Nanobody mutations against a DUF4258 domain-containing protein

The target was a bacterial DUF4258 domain-containing protein: MPILERIRYAVREQDYRISAHANEEMSEDYLTSEDVEKILLSGQIKKRFSRDPRGTRYEIAGKSTDGRRANVVCRFLPSQVLSIITAFVEEKDRE

The starting nanobody, numbered sequentially along the chain, was: QVQLQESGGGLVQAGGSLRLSCAASGSISSAVLMGWYRQAPGKEREFVAAILGNDKTYYADSVKGRFTISRDNAKNTVYLQMNSLKPEDTAVYYCAVRYSRITSDLYWGQGTQVTVSS

A model of the two together, with the target as the first chain:
Amino acid sequence: MPILERIRYAVREQDYRISAHANEEMSEDYLTSEDVEKILLSGQIKKRFSRDPRGTRYEIAGKSTDGRRANVVCRFLPSQVLSIITAFVEEKDRE
Amino acid sequence: QVQLQESGGGLVQAGGSLRLSCAASGSISSAVLMGWYRQAPGKEREFVAAILGNDKTYYADSVKGRFTISRDNAKNTVYLQMNSLKPEDTAVYYCAVRYSRITSDLYWGQGTQVTVSS
Repeated sequence: MPILERIRYAVREQDYRISAHANEEMSEDYLTSEDVEKILLSGQIKKRFSRDPRGTRYEIAGKSTDGRRANVVCRFLPSQVLSIITAFVEEKDRE
Repeated sequence: QVQLQESGGGLVQAGGSLRLSCAASGSISSAVLMGWYRQAPGKEREFVAAILGNDKTYYADSVKGRFTISRDNAKNTVYLQMNSLKPEDTAVYYCAVRYSRITSDLYWGQGTQVTVSS
């Protein structure tokens, strides 16, 4: 199963959790859990960070429910639960 | 419940400027986000600009550098300064407000028409 499909499956099954750090960043940009879900369900993998000893992190770029460009960084825990590590609104142009 | 009233729309030639206003009938001091959206005929409503309760601003790529969102809390009003207008900016412009930190529900204004002629 491609990793983006696995991530989206976890979202549809509600088999994810939002970390304390992600909640703090979301609060600053007024992102909700609905925004995180939309970004993951409709976005694309922008970056993959495979050198993290805690597991590969994936950065998914998409749009929030209010139309802002935003990113979610996530990884799978050993329990196979998807962990949302951070979420933030993008303020600069992307290539 | 807040009521939103847009004004300042009209007909303008390409390269021109307009300033839209969105007056709220109630308090906007607790709003988490106020924004501008637009809908051209036959197209979906799209995001234009937003200003957060902490005064951070965001813009769609198509309007960056040309449009500026601002607000005046004393007047319960949000503004959209539109410069260097293009025919593709032609649309009905809607003001919207979100109060909840938890849900994404928006309260909408009725819209104001902006027409940019070449």

All structures here were computed rather than measured, so read every change in binding as a prediction.

Trial 1. The mutation modeled was L33→T, and it appeared to impair binding severely. In CDR1, L33 had rested against target D66, and with threonine no reliable binding pose emerged. The shorter, more polar side chain may have covered that part of the target loop poorly.

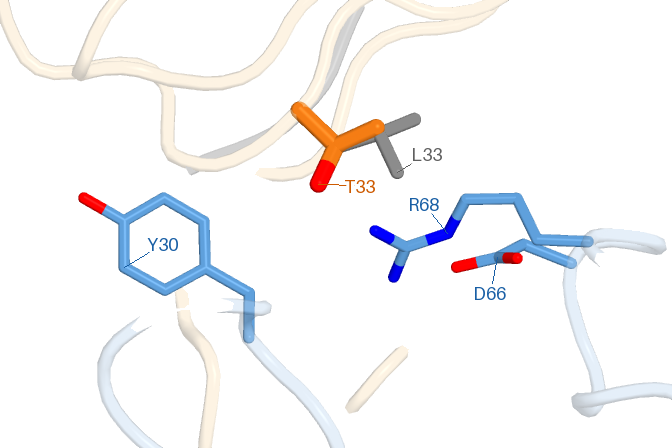
L33→T overlaid on the earlier pose, with the old side chain gray, the new one orange and target Y30, D66 and R68 blue. Each close-up shows one of several predicted models, with close polar atoms joined by dashes; the text counts only contacts that most of the models share.

Trial 2. The V32→F/G53→A/Y58→G variant's engagement with the target likely faded sharply. Binder V32 had leaned on target Y30, which G53 only grazed, while Y58 in CDR2 had hydrogen-bonded to target D29 and lain against R68 and V89. The variant could not be placed convincingly. Removing the tyrosine ring was a plausible cause, though the mutations were not separated.

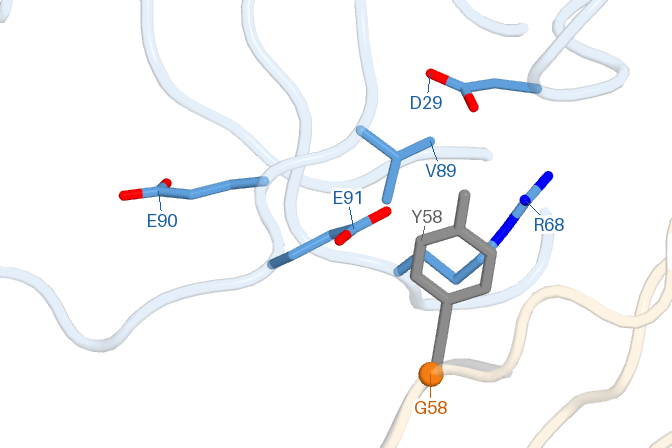
Y58→G overlaid on the earlier pose, with target D29, R68 and V89.

Trial 3. The L52→R/S104→N variant showed greatly reduced predicted binding and no dependable pose. L52 in CDR2 had sat against target D29 and Y30, and S104 in CDR3 had hydrogen-bonded to target T32, E34 and T65. A long, charged arginine may have fitted badly where a compact hydrophobe had been, but this trial alone could not assign blame.

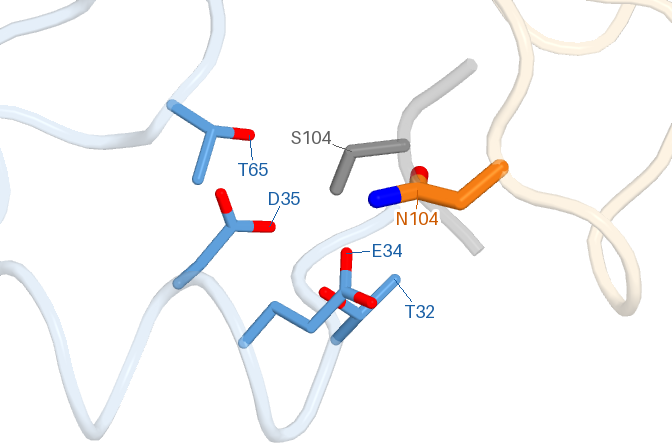
S104→N overlaid on the earlier pose, with target T32, E34, D35 and T65.

Trial 4. The G53→M variant was predicted to engage the target more strongly than the reference did. Glycine at this CDR2 position had hardly reached target Y30, whereas methionine packed against it. A flexible nonpolar side chain can mold itself to an aromatic ring, which probably explained the gain. This variant became the reference.

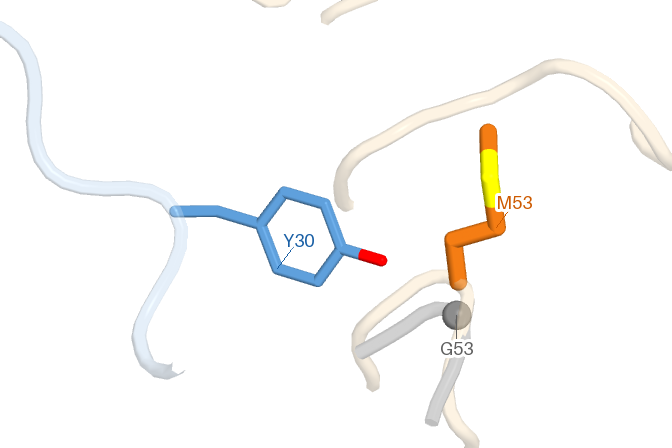
G53→M beside target Y30.

Trial 5. Modeling L106→N suggested that it impaired binding. Neither residue at this CDR3 position held a steady target contact, but binder R98 lost its salt bridge to target D66. The effect was presumably indirect, with leucine helping to support the shape of the loop.

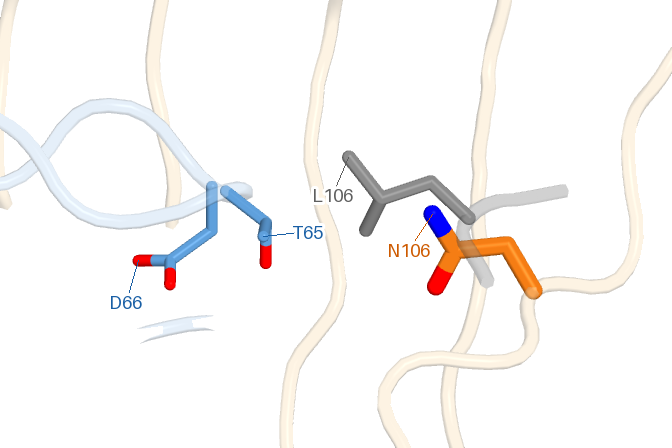
L106→N with target T65 and D66.

Trial 6. With N54→E/Y58→D/I102→T, engagement likely fell steeply, and no trustworthy pose was found. Binder N54 had hydrogen-bonded to the backbone of target E28, binder Y58 had covered target R68 and V89, and binder I102 had brushed target T32. Losing the ring could have hurt, as could adding acids near target E28 and D29.

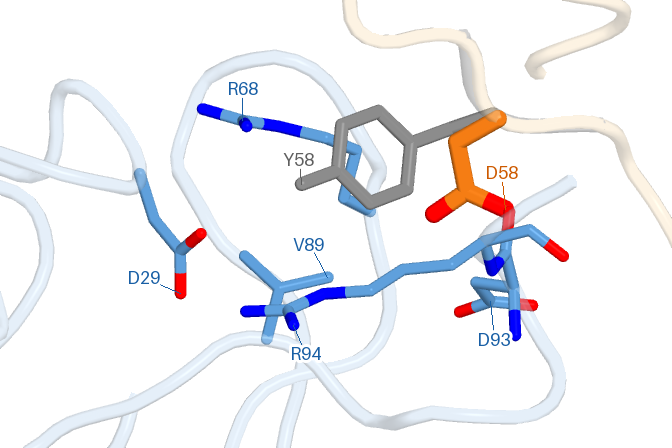
Y58→D overlaid on the earlier pose, with target D29, R68 and V89.

Trial 7. The T57→K/Y59→A variant showed improved predicted binding. These CDR2 positions had only skimmed target R94 and E95. Now binder K57 made a backbone-to-backbone hydrogen bond with target E95, binder A59 made one with target D93, and both lay against E95. The pair may have let the target's tail settle alongside CDR2, with no salt bridge from the new lysine. Both mutations were carried forward.

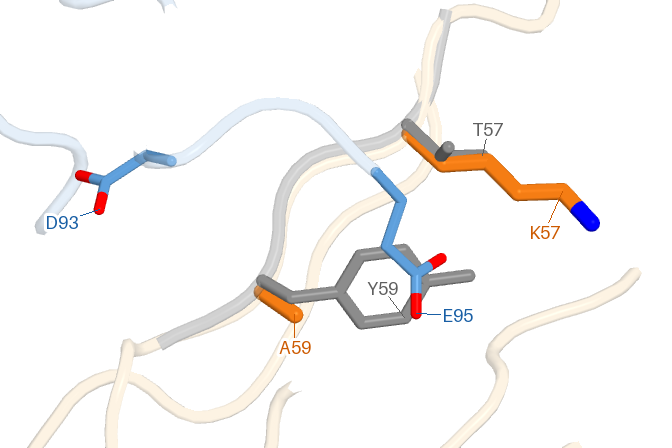
T57→K/Y59→A with target D93 and E95.

Trial 8. The S104→N variant was computed to engage the target about as strongly as the reference did. Asparagine kept the hydrogen bonds to target T32 and T65 and added one to D35, but the backbone bond to E34 disappeared, as did binder R98's packing against target Y30. This apparently even trade was not kept. It also pointed to L52→R as the trouble in trial 3, albeit on a different background.

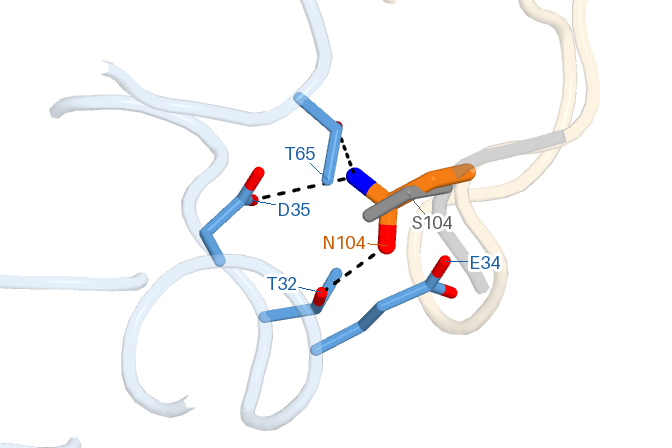
S104→N among target T32, E34, D35 and T65.

Trial 9. The combination modeled was A59→Y/R101→S/S104→N, and it appeared to leave binding essentially unaffected. Binder N104 bonded as in trial 8, and position 101 stayed at the fringe of target Y30 and T32. Binder positions 57 and 59 lost their backbone bonds to the target's tail, so those bonds were either dispensable or compensated here. The reference stood.

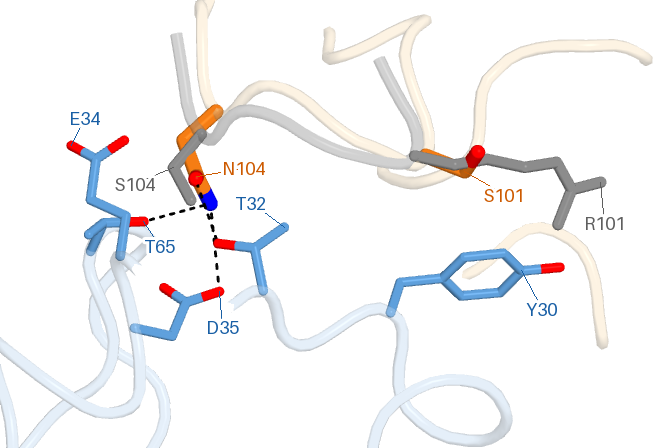
S104→N and R101→S with target Y30, T32, E34, D35 and T65.

Trial 10. The I102→T variant's engagement likely remained steady. Either side chain at this CDR3 position made only glancing contact with target T32, so the added polarity probably had little to act on. The mutation was not adopted here.

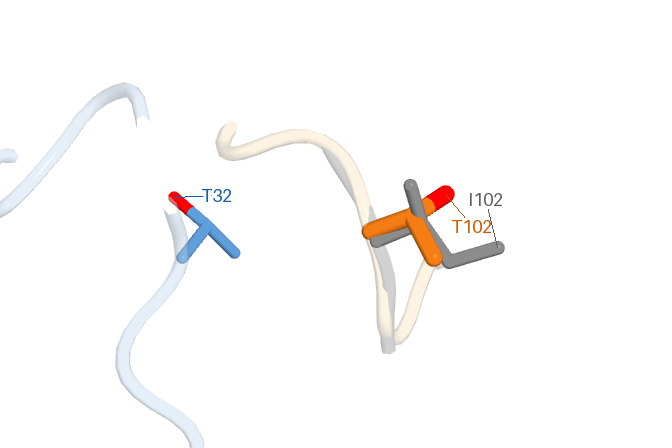
I102→T beside target T32.

Trial 11. The S104→Y variant showed much weaker predicted binding, without a credible pose. Serine had been tucked among target T32, E34 and T65. Tyrosine also has a hydroxyl, but carries it at the end of a bulky ring that probably could not fit this polar site.

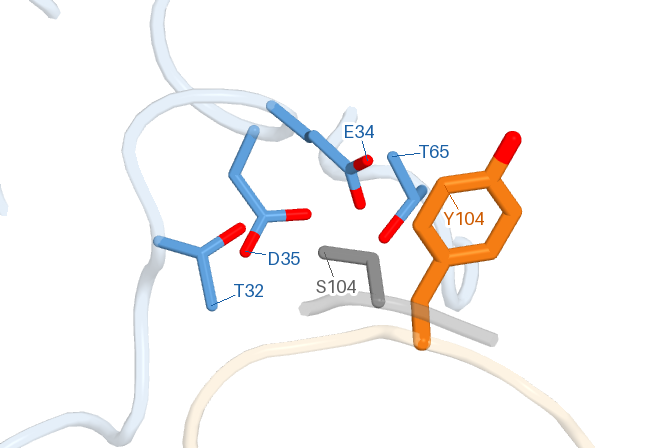
S104→Y with target T32, E34, D35 and T65.

Trial 12. The L52→I/I102→T/S104→N variant was predicted to engage the target more strongly than the reference did. Binder I52 kept target Y30 but left D29, binder T102 still grazed target T32, and binder N104 hydrogen-bonded to target T32, D35 and T65. Packing was lost from binder N54 and R98 to target Y30, and from binder Y58 to target R94, so the contacts did not readily explain the gain. The other two mutations had been neutral singly, which suggested L52→I or a combined effect, but L52→I was never isolated. All three entered the reference.

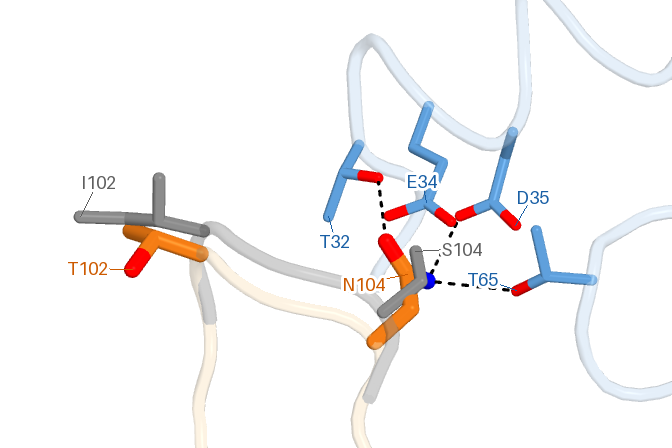
S104→N and I102→T with target T32, E34, D35 and T65.

Trial 13. When V32→I/Y58→D/R101→D was modeled, it appeared to impair binding badly, leaving no reliable pose. Binder V32 had contacted target Y30, binder R101 had been peripheral, and binder Y58 had lain across target R68 and V89. Aspartate might seem a good partner for R68, but it cannot supply a ring's broad surface. Again, the accompanying mutations left the cause uncertain.

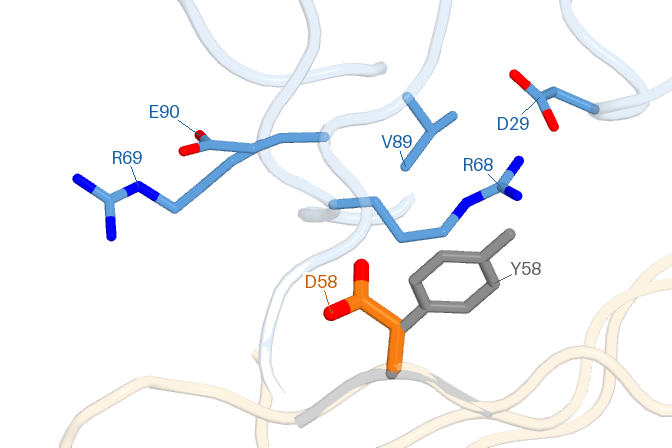
Y58→D overlaid on the earlier pose, with target D29, R68, R69 and V89.

Trial 14. The L33→P variant's engagement likely dropped drastically, and the model could not settle on a complex. Proline lacks the reach that leucine had toward target D66 and can also distort the backbone. Together with trial 1, this suggested that leucine's size and shape mattered here.

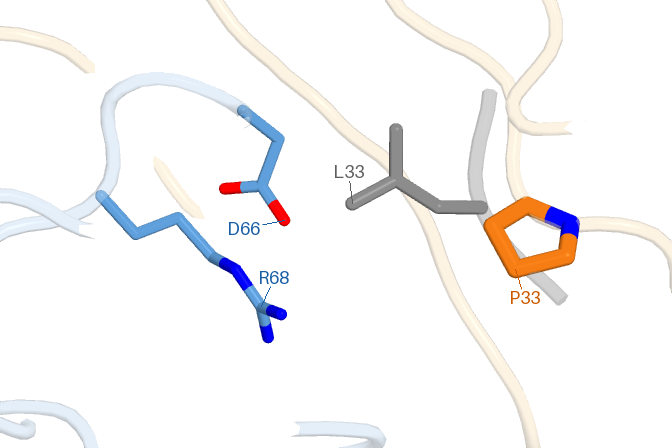
L33→P overlaid on the earlier pose, with target D66 and R68.

Trial 15. The L33→E/K56→N variant showed far poorer computed binding. In the reference, L33 met target D66, and K56 in CDR2 formed a salt bridge with target E91, despite lying near R94. The variant took a different pose, with E33 hydrogen-bonded to the backbone of target M1 and N56 to target Y9. Placing an acid beside D66 while removing the salt bridge plausibly disfavored the original site.

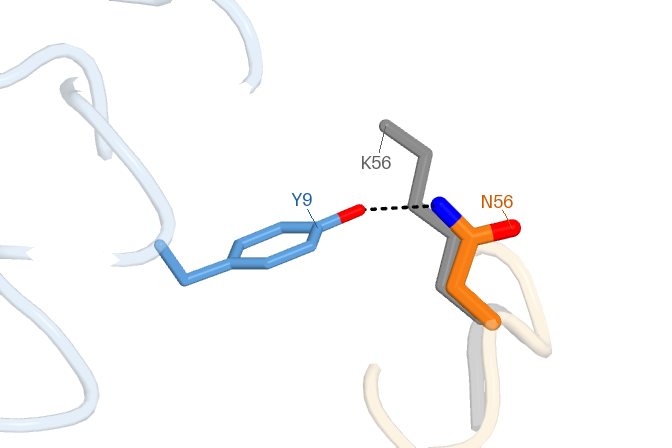
K56→N with target Y9, the old binder overlaid on the new pose.

Trial 16. The K56→H/T102→Q variant was expected to engage the target far less strongly than the reference did. The pose changed again, with H56 against target M1 and Y9, and Q102 brushing target R17 instead of T32. Histidine is shorter than lysine and mostly uncharged, so losing the bridge to target E91 was a reasonable suspect, though neither mutation was tested alone.

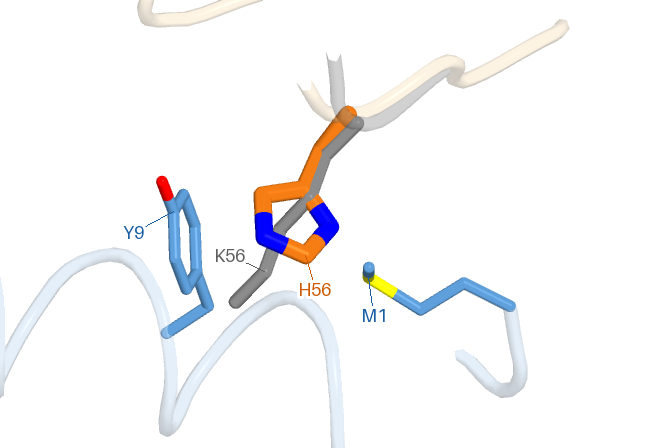
K56→H with target M1 and Y9, the old binder overlaid on the new pose.

Trial 17. The set modeled was L33→Y/I52→V/N104→R, and it appeared to weaken binding greatly, with no convincing pose. These positions had respectively met target D66, Y30 and the polar site around T32, D35 and T65. Crowding by tyrosine or arginine, or valine's shorter reach, could each have contributed.

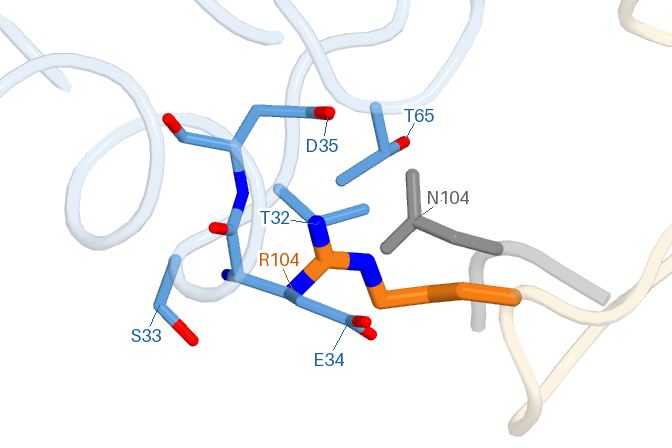
N104→R overlaid on the earlier pose, with target T32, E34, D35 and T65.

Trial 18. With M53→L, engagement likely held about level. Leucine lay against target Y30 as methionine had, and binder Y58 regained contact with target R94. The position seemed to want nonpolar bulk more than one exact shape. The reference kept methionine.

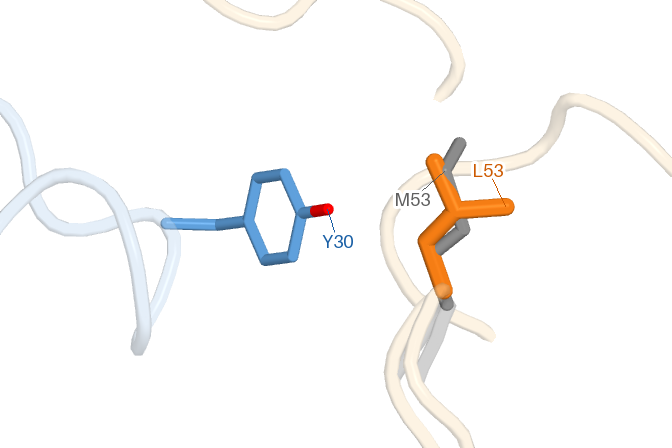
M53→L beside target Y30.

Trial 19. The N104→L variant showed sharply reduced predicted binding and could not be placed with confidence. Leucine is close to asparagine in size, but its side chain cannot hydrogen-bond to target T32, D35 or T65. This suggested that the site needed polarity as well as fit.

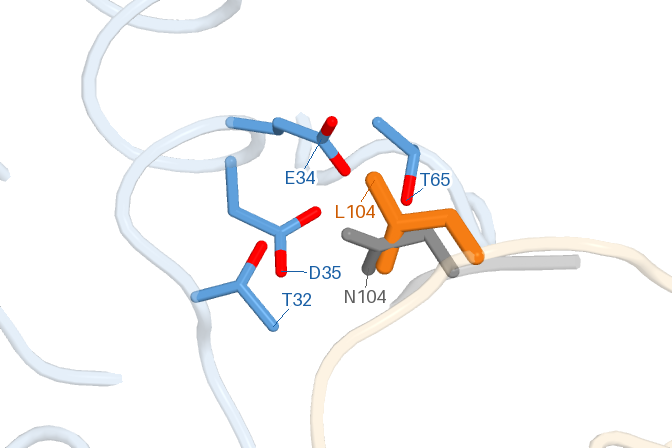
N104→L with target T32, E34, D35 and T65.

The best design came from trial 12 and carried L52→I/G53→M/T57→K/Y59→A/I102→T/S104→N. It had a confidently modeled interface and was predicted to bind far better than the start: QVQLQESGGGLVQAGGSLRLSCAASGSISSAVLMGWYRQAPGKEREFVAAIIMNDKKYAADSVKGRFTISRDNAKNTVYLQMNSLKPEDTAVYYCAVRYSRTTNDLYWGQGTQVTVSS

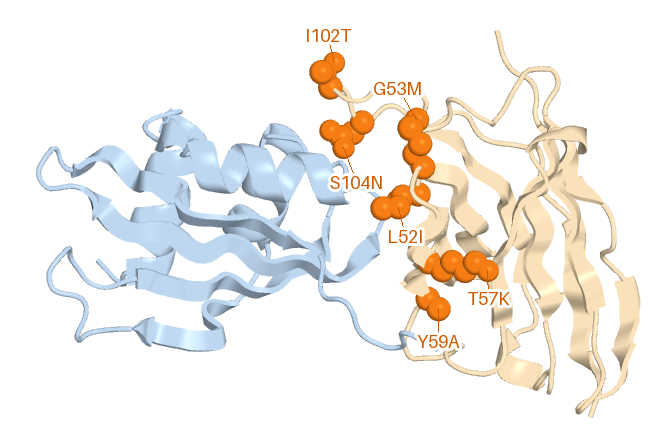
The final complex, with the target pale blue, the binder pale orange and side chains that differ from the start as orange spheres.

Overall, the predictions favored nonpolar side chains around target Y30, supplied by binder V32, I52 and methionine or leucine at 53. They favored leucine at binder 33 against target D66, and a compact hydrogen-bonding residue, serine or asparagine, at binder 104 between target T32 and T65. Tyrosine at binder 58 over target R68 and V89, and lysine at binder 56 near target E91, also looked worth keeping, although that evidence came only from combined mutations.

The binder's unmutated framework carried part of the final interface too: Y37 met target D66, F47 met target G67 and R68, and D61 and K64 formed salt bridges with target R69 and D93, respectively. In CDR3, R98 hydrogen-bonded to the backbone of target Y30, while 101 and 102 tolerated small polar replacements.

The predictions argued against replacing binder L33, putting a bulky or nonpolar residue at 104, or swapping L106 for asparagine despite its lack of steady contact. More tentatively, they disfavored arginine at 52, removing the ring at 58 and losing the positive charge at 56.